Client: The target is the divalent-cation tolerance protein CutA from a Planctomycetales bacterium.

Target sequence: MTEFIELTTTTASEQEARELAQLLVDQRLAACVHISGPIRSIYRWQGELCDAVEFHCSIKSLAAHAAQLMQLIRQAHSYDTPQIIVIPVTDCDPSYAQWWREQVAPDDSR

Starting nanobody, numbered straight along the chain: QVQLQESGGGLVQPGGSLRLSCAASGTTIRLHIMGWYRQAPGKERELVASILRKGLTLYAESVEGRFTISRDNVKNTLYLQMNSLKPEDTAMYYCRDLSSTSWGQGTQVTVSS

The two are predicted to dock like this:
Amino acid sequence: MTEFIELTTTTASEQEARELAQLLVDQRLAACVHISGPIRSIYRWQGELCDAVEFHCSIKSLAAHAAQLMQLIRQAHSYDTPQIIVIPVTDCDPSYAQWWREQVAPDDSR
Amino acid sequence: QVQLQESGGGLVQPGGSLRLSCAASGTTIRLHIMGWYRQAPGKERELVASILRKGLTLYAESVEGRFTISRDNVKNTLYLQMNSLKPEDTAMYYCRDLSSTSWGQGTQVTVSS
Repeated sequence: MTEFIELTTTTASEQEARELAQLLVDQRLAACVHISGPIRSIYRWQGELCDAVEFHCSIKSLAAHAAQLMQLIRQAHSYDTPQIIVIPVTDCDPSYAQWWREQVAPDDSR
Repeated sequence: QVQLQESGGGLVQPGGSLRLSCAASGTTIRLHIMGWYRQAPGKERELVASILRKGLTLYAESVEGRFTISRDNVKNTLYLQMNSLKPEDTAMYYCRDLSSTSWGQGTQVTVSS
């Protein structure tokens, strides 16, 4: 099992993406959230072809947090069925990994 | 513009209780993730409680079981019920709409014997 994950989701607006990113970083459940967009999403839903503008969130966290993150994002999200994908990170720069661990470690020093 | 007015702070003995209120205007609190932050002297602001759009509540480990966040969507008001207060809870407390970049003036909570 890898230590780090990238978890991705999409939101209907940049404001929603920023809101989620702020929550995750402040809860120490993400070291960083990259927000990109607008993106165009083309998919079929309930038999209809959909074409929507969305915003992509790339969430850097720990594999140990994956279940908690998925539940939290589902509850924070404006969609009833949000796209949530967990991608294992197989390697990363040692200095970046050290910083990453520090951002998502339990804050026992408070 | 989003405006948040915190109230309900004060001086309280260890083991006591306080209820903080946050009256909001310029935003509809049920549509956003809302939170309570605190900042003790010489410390960074920390998120201690949040309530998500669909009603799930989250707490920092240091306050779990003692603090309760809630909202009244009719009054557009956020609350923080603080029980079993400890000296470590002494801080300025701020309410926040996490979709906003602005902060209110906060309300001081002081726990001392």

Consultant: Every structure and binding effect here is a model prediction, so experiments might show something different.

Client: The first trial changes the binder's arginine 96 to tyrosine and leucine 98 to valine. Both CDR3 residues rest against the target's Gln22, and Leu98 also meets its Leu23. Is predicted binding weaker or stronger?

Consultant: Much weaker, most likely, with no reliable pose. Shorter valine may miss Leu23, or the tyrosine ring may fit poorly, but the swaps can't be separated.

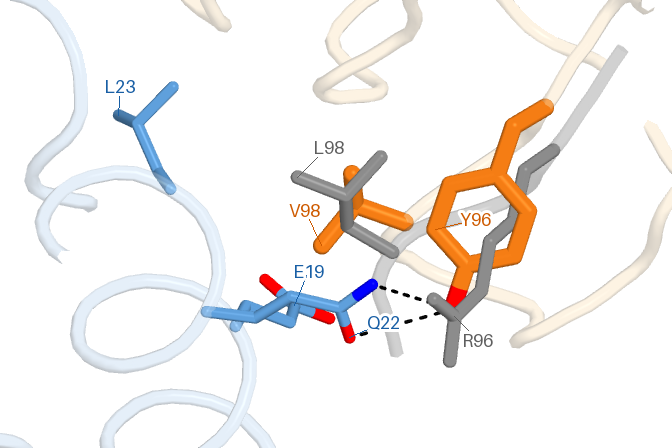
Arginine 96 to tyrosine and leucine 98 to valine near the target's Glu19, Gln22 and Leu23, with old side chains gray, new ones orange and target residues blue. Only one of the repeated predictions is pictured each time, with dashes for its possible hydrogen bonds; the text goes by what most predictions agree on, which may be fewer bonds.

Client: Next come serine 99 to asparagine and threonine 101 to glutamate. Ser99 hydrogen-bonds to the target's Gln15 and lies against its Glu19, while Thr101 grazes its Arg18. What's the predicted verdict?

Consultant: Tighter, and this becomes the baseline. Asn99 makes little contact, but Glu101 forms a salt bridge with Arg18 and a hydrogen bond to the target's Gln22. The charge pairing is a plausible cause, though neither swap appears alone.

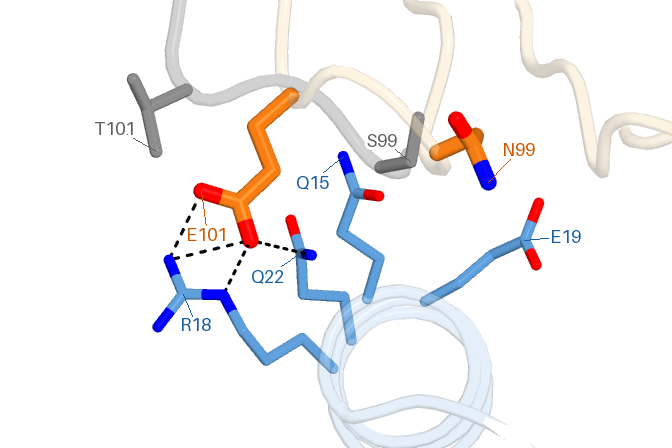
Serine 99 to asparagine and threonine 101 to glutamate, with the target's Gln15, Arg18, Glu19 and Gln22.

Client: Arg96 now hydrogen-bonds to the target's Gln22. Is arginine 96 to leucine predicted to be beneficial, detrimental or neutral?

Consultant: Detrimental. Leucine only brushes Gln22, and the binder also loses the hydrogen bonds from Glu101 to Gln22 and from Ile33 to the target's Glu19. A long polar side chain here seems to steady neighbouring contacts.

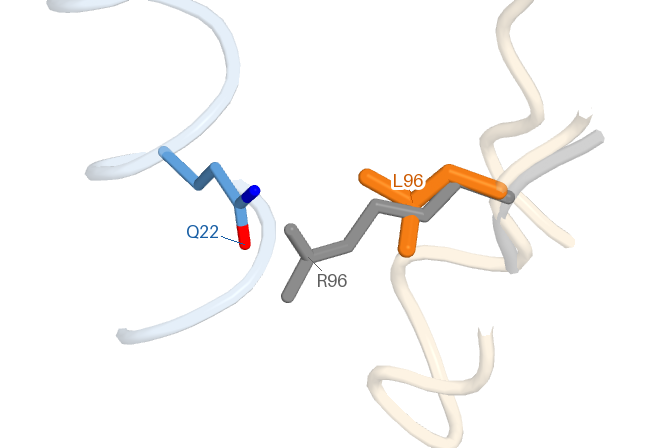
Arginine 96 to leucine beside the target's Gln22.

Client: Ser50 in CDR2 hardly reaches the target's Leu23 and Gln27. Would serine 50 to arginine bind more weakly or more strongly?

Consultant: More weakly, the prediction says. Arginine gains a salt bridge to the target's Asp26 and contact with Leu23, but the binder's Tyr37 and Leu47 stop packing against Asp26. Its bulk probably disturbs a framework patch that already fits.

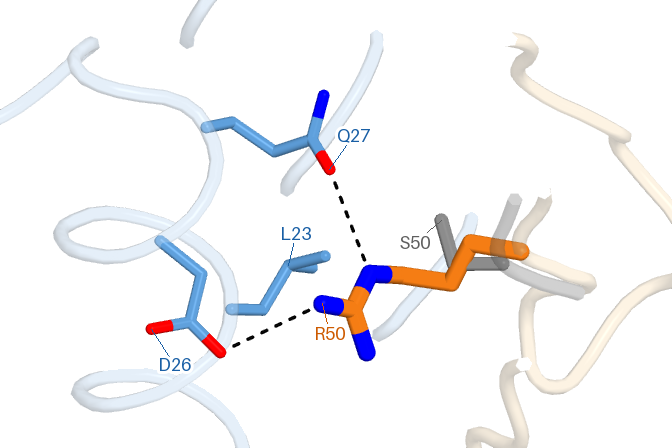
Serine 50 to arginine, with the target's Leu23, Asp26 and Gln27.

Client: Lys54 hydrogen-bonds to the target's backbone at Arg74, Gln75, His77 and Tyr79. For lysine 54 to serine, do you expect tighter, looser or the same binding?

Consultant: Far looser, with no dependable pose. Those target residues lie where a helix ends, and such places expose carbonyl oxygens that suit a positive amine. Serine is probably too short to reach them, and it has no charge.

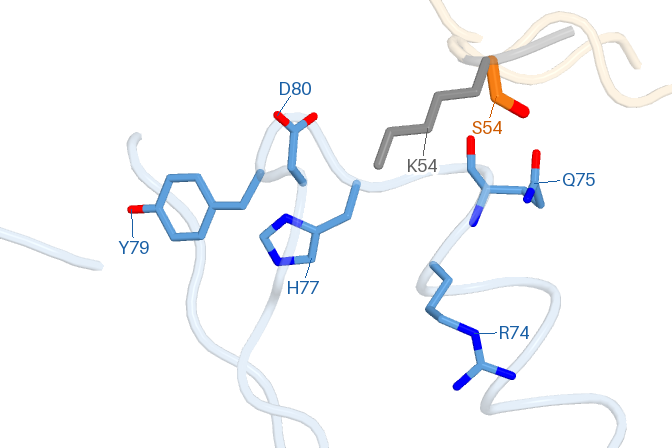
Lysine 54 to serine, laid onto the earlier pose near the target's Arg74, Gln75, His77 and Tyr79.

Client: Now take isoleucine 33 to leucine, lysine 54 to tryptophan and leucine 98 to lysine. Ile33 touches the target's Glu19, Leu23 and Ala76, Lys54 holds that helix end, and Leu98 meets the target's Gln22 and Leu23. Which label fits?

Consultant: Strongly detrimental in the prediction, which finds no convincing complex. Losing Lys54 could be enough, as the serine suggests, so this says little about the other swaps.

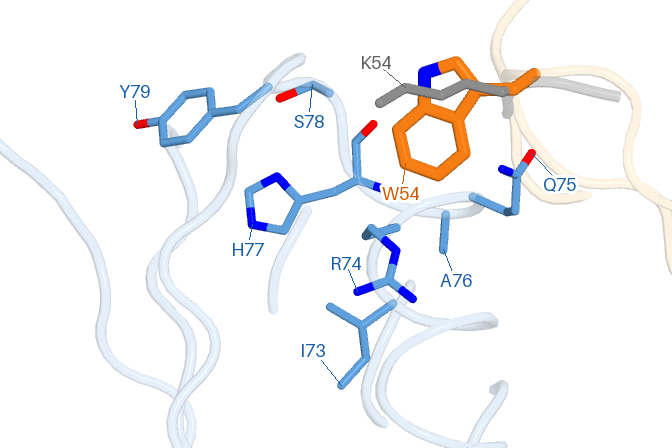
Lysine 54 to tryptophan, laid onto the earlier pose beside target residues Ile73 to Tyr79.

Client: From those same contacts, what about lysine 54 to arginine with leucine 98 to isoleucine: weaker or stronger?

Consultant: Much weaker, most likely, and again without a trustworthy pose. Arginine keeps the charge, but its broad tip may not fit where lysine's compact amine does. Isoleucine's branching near the backbone could also be responsible.

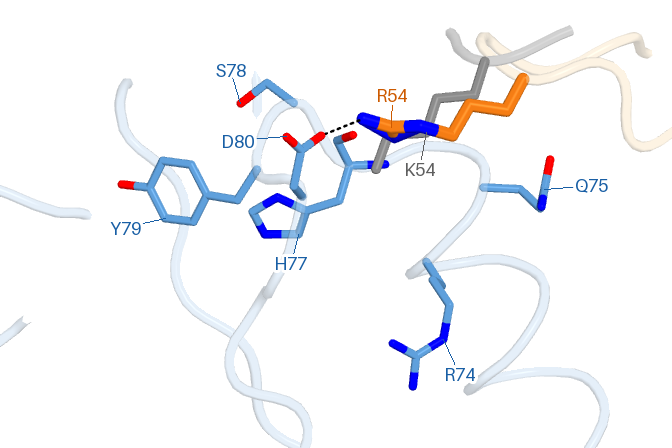
Lysine 54 to arginine, with the target's Arg74, Gln75, His77 and Tyr79.

Client: Met34 in CDR1 has no lasting contact with the target. What's the computed verdict on methionine 34 to phenylalanine?

Consultant: Tighter, so it joins the baseline. Phe34 doesn't touch the target either, but the binder's Arg53 gains a salt bridge to the target's Glu16, while Arg96 and Glu101 lose their hydrogen bonds to the target's Gln22. Position 34 usually faces a nanobody's core, so the ring may adjust the loops from within.

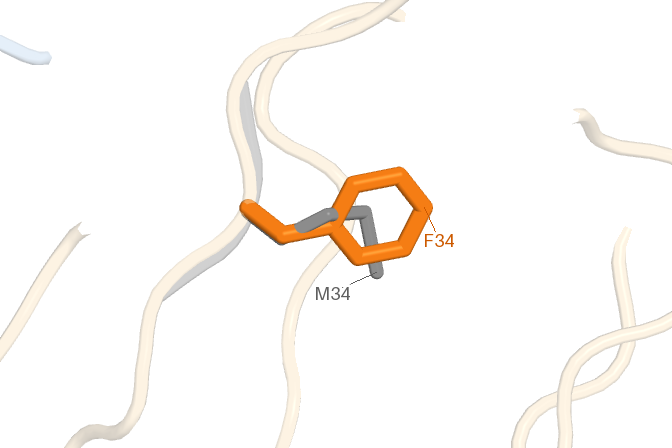
Methionine 34 to phenylalanine, with no target residue near enough to draw.

Client: How would you label isoleucine 33 to valine with asparagine 99 to serine? Both old residues lie against the target's Glu19, and Ile33 also reaches its Leu23 and Ala76.

Consultant: Predicted to be strongly detrimental. Val33 loses Ala76, and the binder's Arg53 packs less against the target's Glu16 and Ser78. Ser99 hydrogen-bonds to the target's Gln15 and Glu19, so the contacts don't fully explain a drop this large.

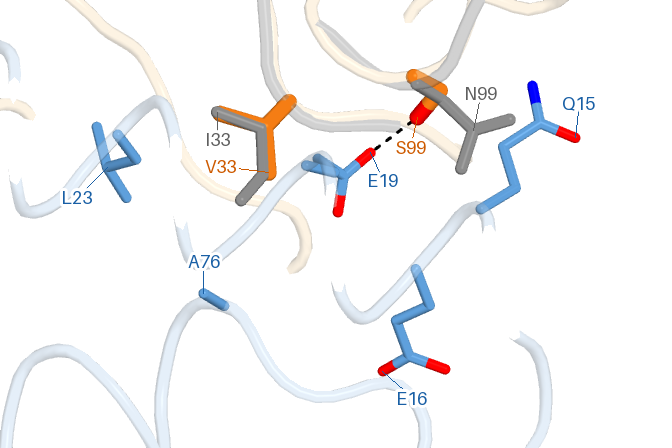
Isoleucine 33 to valine and asparagine 99 to serine, with the target's Gln15, Glu19, Leu23 and Ala76.

Client: Arg30 makes no steady contact with the target. Would arginine 30 to serine weaken or strengthen predicted binding?

Consultant: Probably neither; they come out roughly equal, and the baseline keeps arginine. Serine also stays clear of the target, so this position seems to contribute little.

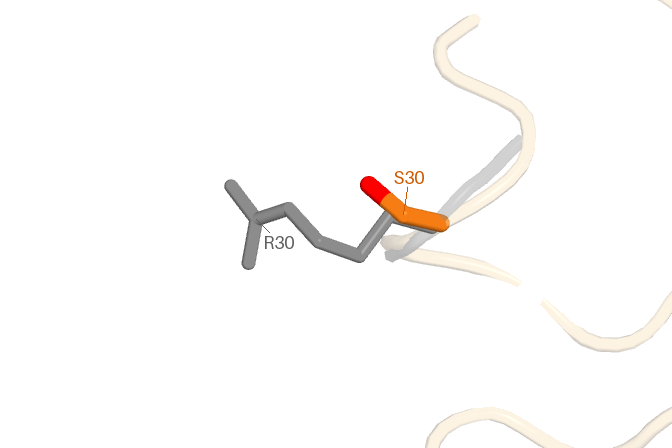
Arginine 30 to serine, with no target residue within drawing range.

Client: Ile33 sits against the target's Glu19, Leu23 and Ala76, and its backbone hydrogen-bonds to Glu19. Your verdict on isoleucine 33 to phenylalanine?

Consultant: Far looser by prediction, with no settled pose. The space between the target's helices is probably too tight for a ring. Leucine and valine also fared badly here, though only alongside other swaps.

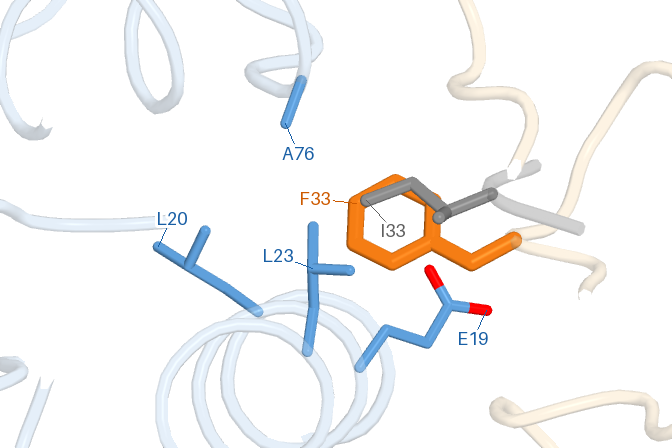
Isoleucine 33 to phenylalanine, with the target's Glu19, Leu20, Leu23 and Ala76.

Client: Leu52 touches the target's Leu23, Leu72, Gln75 and Ala76. Which predicted label goes to leucine 52 to valine?

Consultant: Beneficial, and it is carried forward. Valine keeps only Gln75 and Ala76, and the binder's Ile33 loses Ala76. However, the binder's Leu56 now reaches Leu72 and its Leu58 reaches Leu23. A smaller side chain may let the rest of CDR2 settle closer.

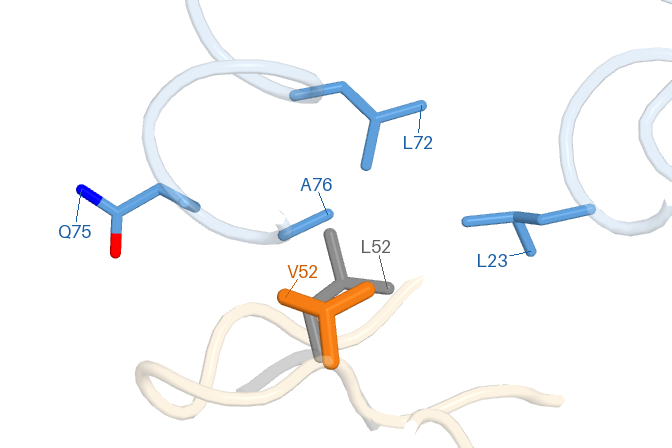
Leucine 52 to valine, with the target's Leu23, Leu72, Gln75 and Ala76.

Client: Then valine 52 to proline with leucine 58 to tyrosine. Val52 rests on the target's Gln75 and Ala76, and Leu58 on its Leu23 and Leu72. Weaker or stronger?

Consultant: Much weaker, most likely, as no credible pose emerges. Proline could distort the loop that presents Lys54, or tyrosine could crowd the target's leucines.

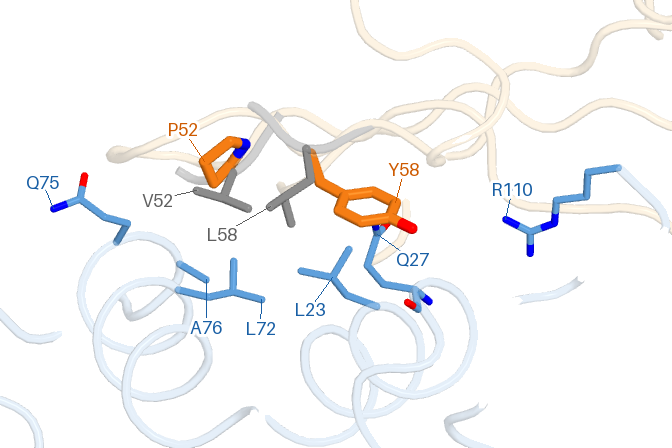
Valine 52 to proline and leucine 58 to tyrosine, laid onto the earlier pose near the target's Leu23, Leu72, Gln75 and Ala76.

Client: What's the verdict on arginine 53 to lysine with leucine 56 to isoleucine? Arg53 forms salt bridges with the target's Glu16 and Glu19 and bonds to its Ala76 backbone. Leu56 covers its Leu72 and Gln75.

Consultant: Far looser, as modelled. Lys53 loses those bonds, Ile56 loses Leu72, and the neighbouring Lys54 lets go of the target's His77 and Tyr79. Arginine's wide tip can probably bridge partners that lysine cannot, though either swap may have shifted the loop.

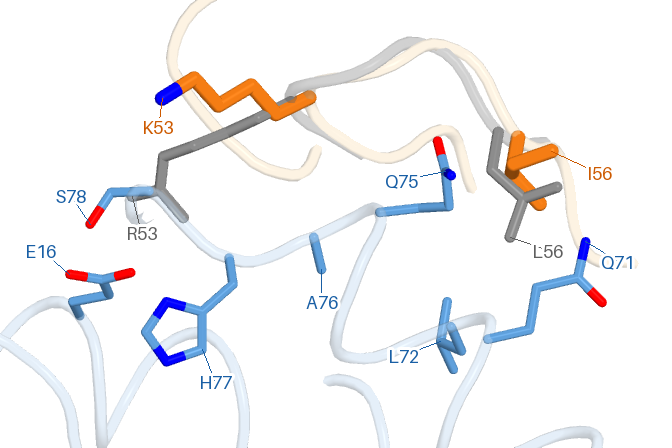
Arginine 53 to lysine and leucine 56 to isoleucine, with the target's Glu16, Leu72, Gln75, Ala76 and Ser78.

Client: Consider isoleucine 29 to leucine, leucine 31 to lysine and asparagine 99 to tyrosine. Of the old residues, only Asn99 steadily touches the target, at Glu19. Beneficial, detrimental or neutral?

Consultant: Beneficial in the prediction, and all three enter the baseline. Tyr99 lies across the target's Gln15, Glu16 and Glu19, with a backbone hydrogen bond to Gln15, and Glu101 regains the target's Gln22. The ring's broad contact is a likely contributor, but Leu29 and Lys31, still clear of the target, could help indirectly.

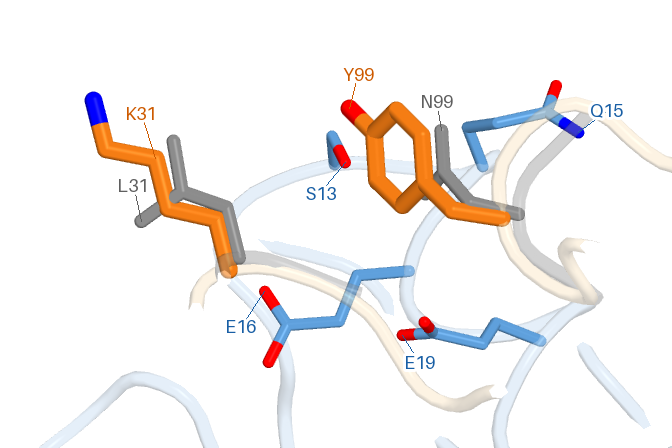
Asparagine 99 to tyrosine and leucine 31 to lysine, with the target's Ser13, Gln15, Glu16 and Glu19.

Client: Next are leucine 58 to phenylalanine and glutamate 101 to glutamine. Leu58 touches the target's Leu23, Gln27 and Leu72, while Glu101 pairs with its Arg18 and hydrogen-bonds to its Gln15 and Gln22. Weaker or stronger?

Consultant: Weaker, most likely. Phe58 keeps only Gln27, and neutral Gln101 merely skims Arg18 and Gln22. A new salt bridge from the binder's Arg96 to the target's Asp26 apparently can't make up for the lost charge pair and hydrophobic packing.

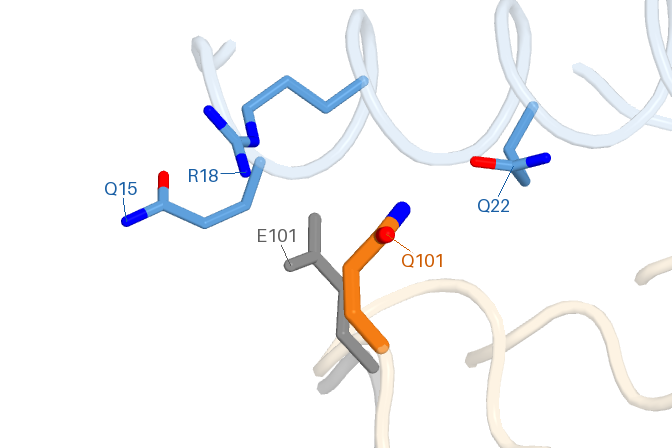
Glutamate 101 to glutamine, with the target's Gln15, Arg18 and Gln22.

Client: Leu98 still sits on the target's Gln22 and Leu23. Is leucine 98 to phenylalanine predicted to be tighter, looser or the same?

Consultant: About the same, so leucine stays. The ring keeps those contacts and adds the target's Glu19. There seems to be room for a larger hydrophobic residue, but no reward for it.

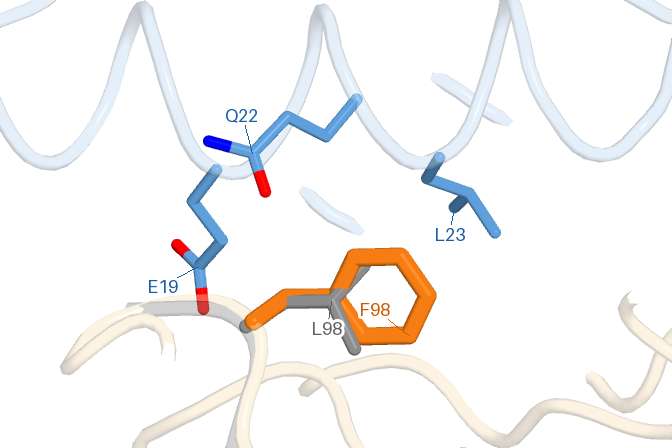
Leucine 98 to phenylalanine, with the target's Glu19, Gln22 and Leu23.

Client: And the label for serine 50 to tyrosine, leucine 58 to tyrosine and tyrosine 99 to valine? On the target, Ser50 grazes Leu23 and Gln27, Leu58 meets those and Leu72, and Tyr99 covers Gln15, Glu16 and Glu19.

Consultant: Strongly detrimental, by prediction. Tyr50 gains contact with Leu23 and Gln27, but Tyr58 loses both leucines and Val99 gives up Gln15 and Glu16. The binder's Tyr37 and Leu47 stop packing against the target's Asp26, as with Arg50, which hints again at crowding without isolating it.

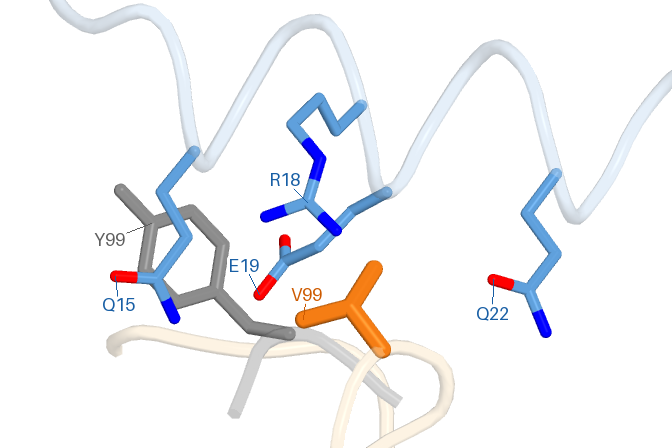
Tyrosine 99 to valine, with the old binder laid onto the new pose near the target's Gln15, Arg18, Glu19 and Gln22.

Client: Which design comes out best overall?

Consultant: The one carrying Leu29, Lys31, Phe34, Val52, Tyr99 and Glu101. It is predicted to bind far better than the start, with a confidently modelled interface.

Final sequence: QVQLQESGGGLVQPGGSLRLSCAASGTTLRKHIFGWYRQAPGKERELVASIVRKGLTLYAESVEGRFTISRDNVKNTLYLQMNSLKPEDTAMYYCRDLYSESWGQGTQVTVSS

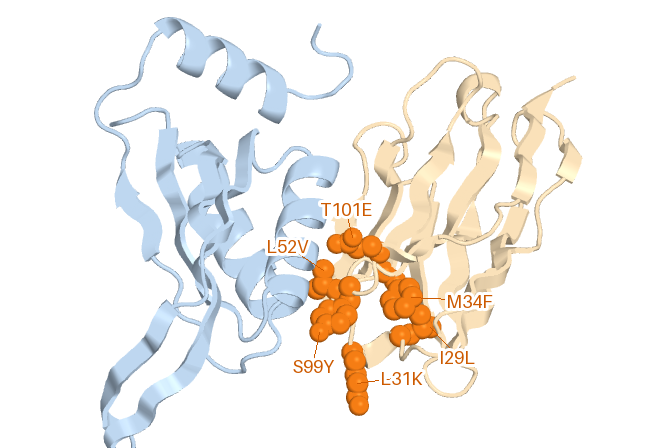
The whole final complex, with the target pale blue, the binder pale orange and side chains that differ from the start as orange spheres.

Client: So what does this target want from a binder?

Consultant: The predictions favor Lys54 against the backbone at the target's helix end, and Arg53 between its Glu16 and Glu19. Along the helix from Gln15 to Gln27, they favor a negative residue at binder position 101 facing Arg18, a long polar one at 96 for Gln22, and probably a tyrosine at 99. The framework's Tyr37 and Leu47 hold the target's Asp26.

The patch around the target's Leu23, Leu72 and Ala76 appears to want modest hydrophobic side chains: Ile33, Val52, Leu56 and Leu58, with leucine or phenylalanine at 98. Phe34 helps without touching the target. The predictions argue against bulk at binder positions 33 and 50, against replacing Lys54, and, less certainly because those swaps came with others, against rings at 58 or lysine at 53.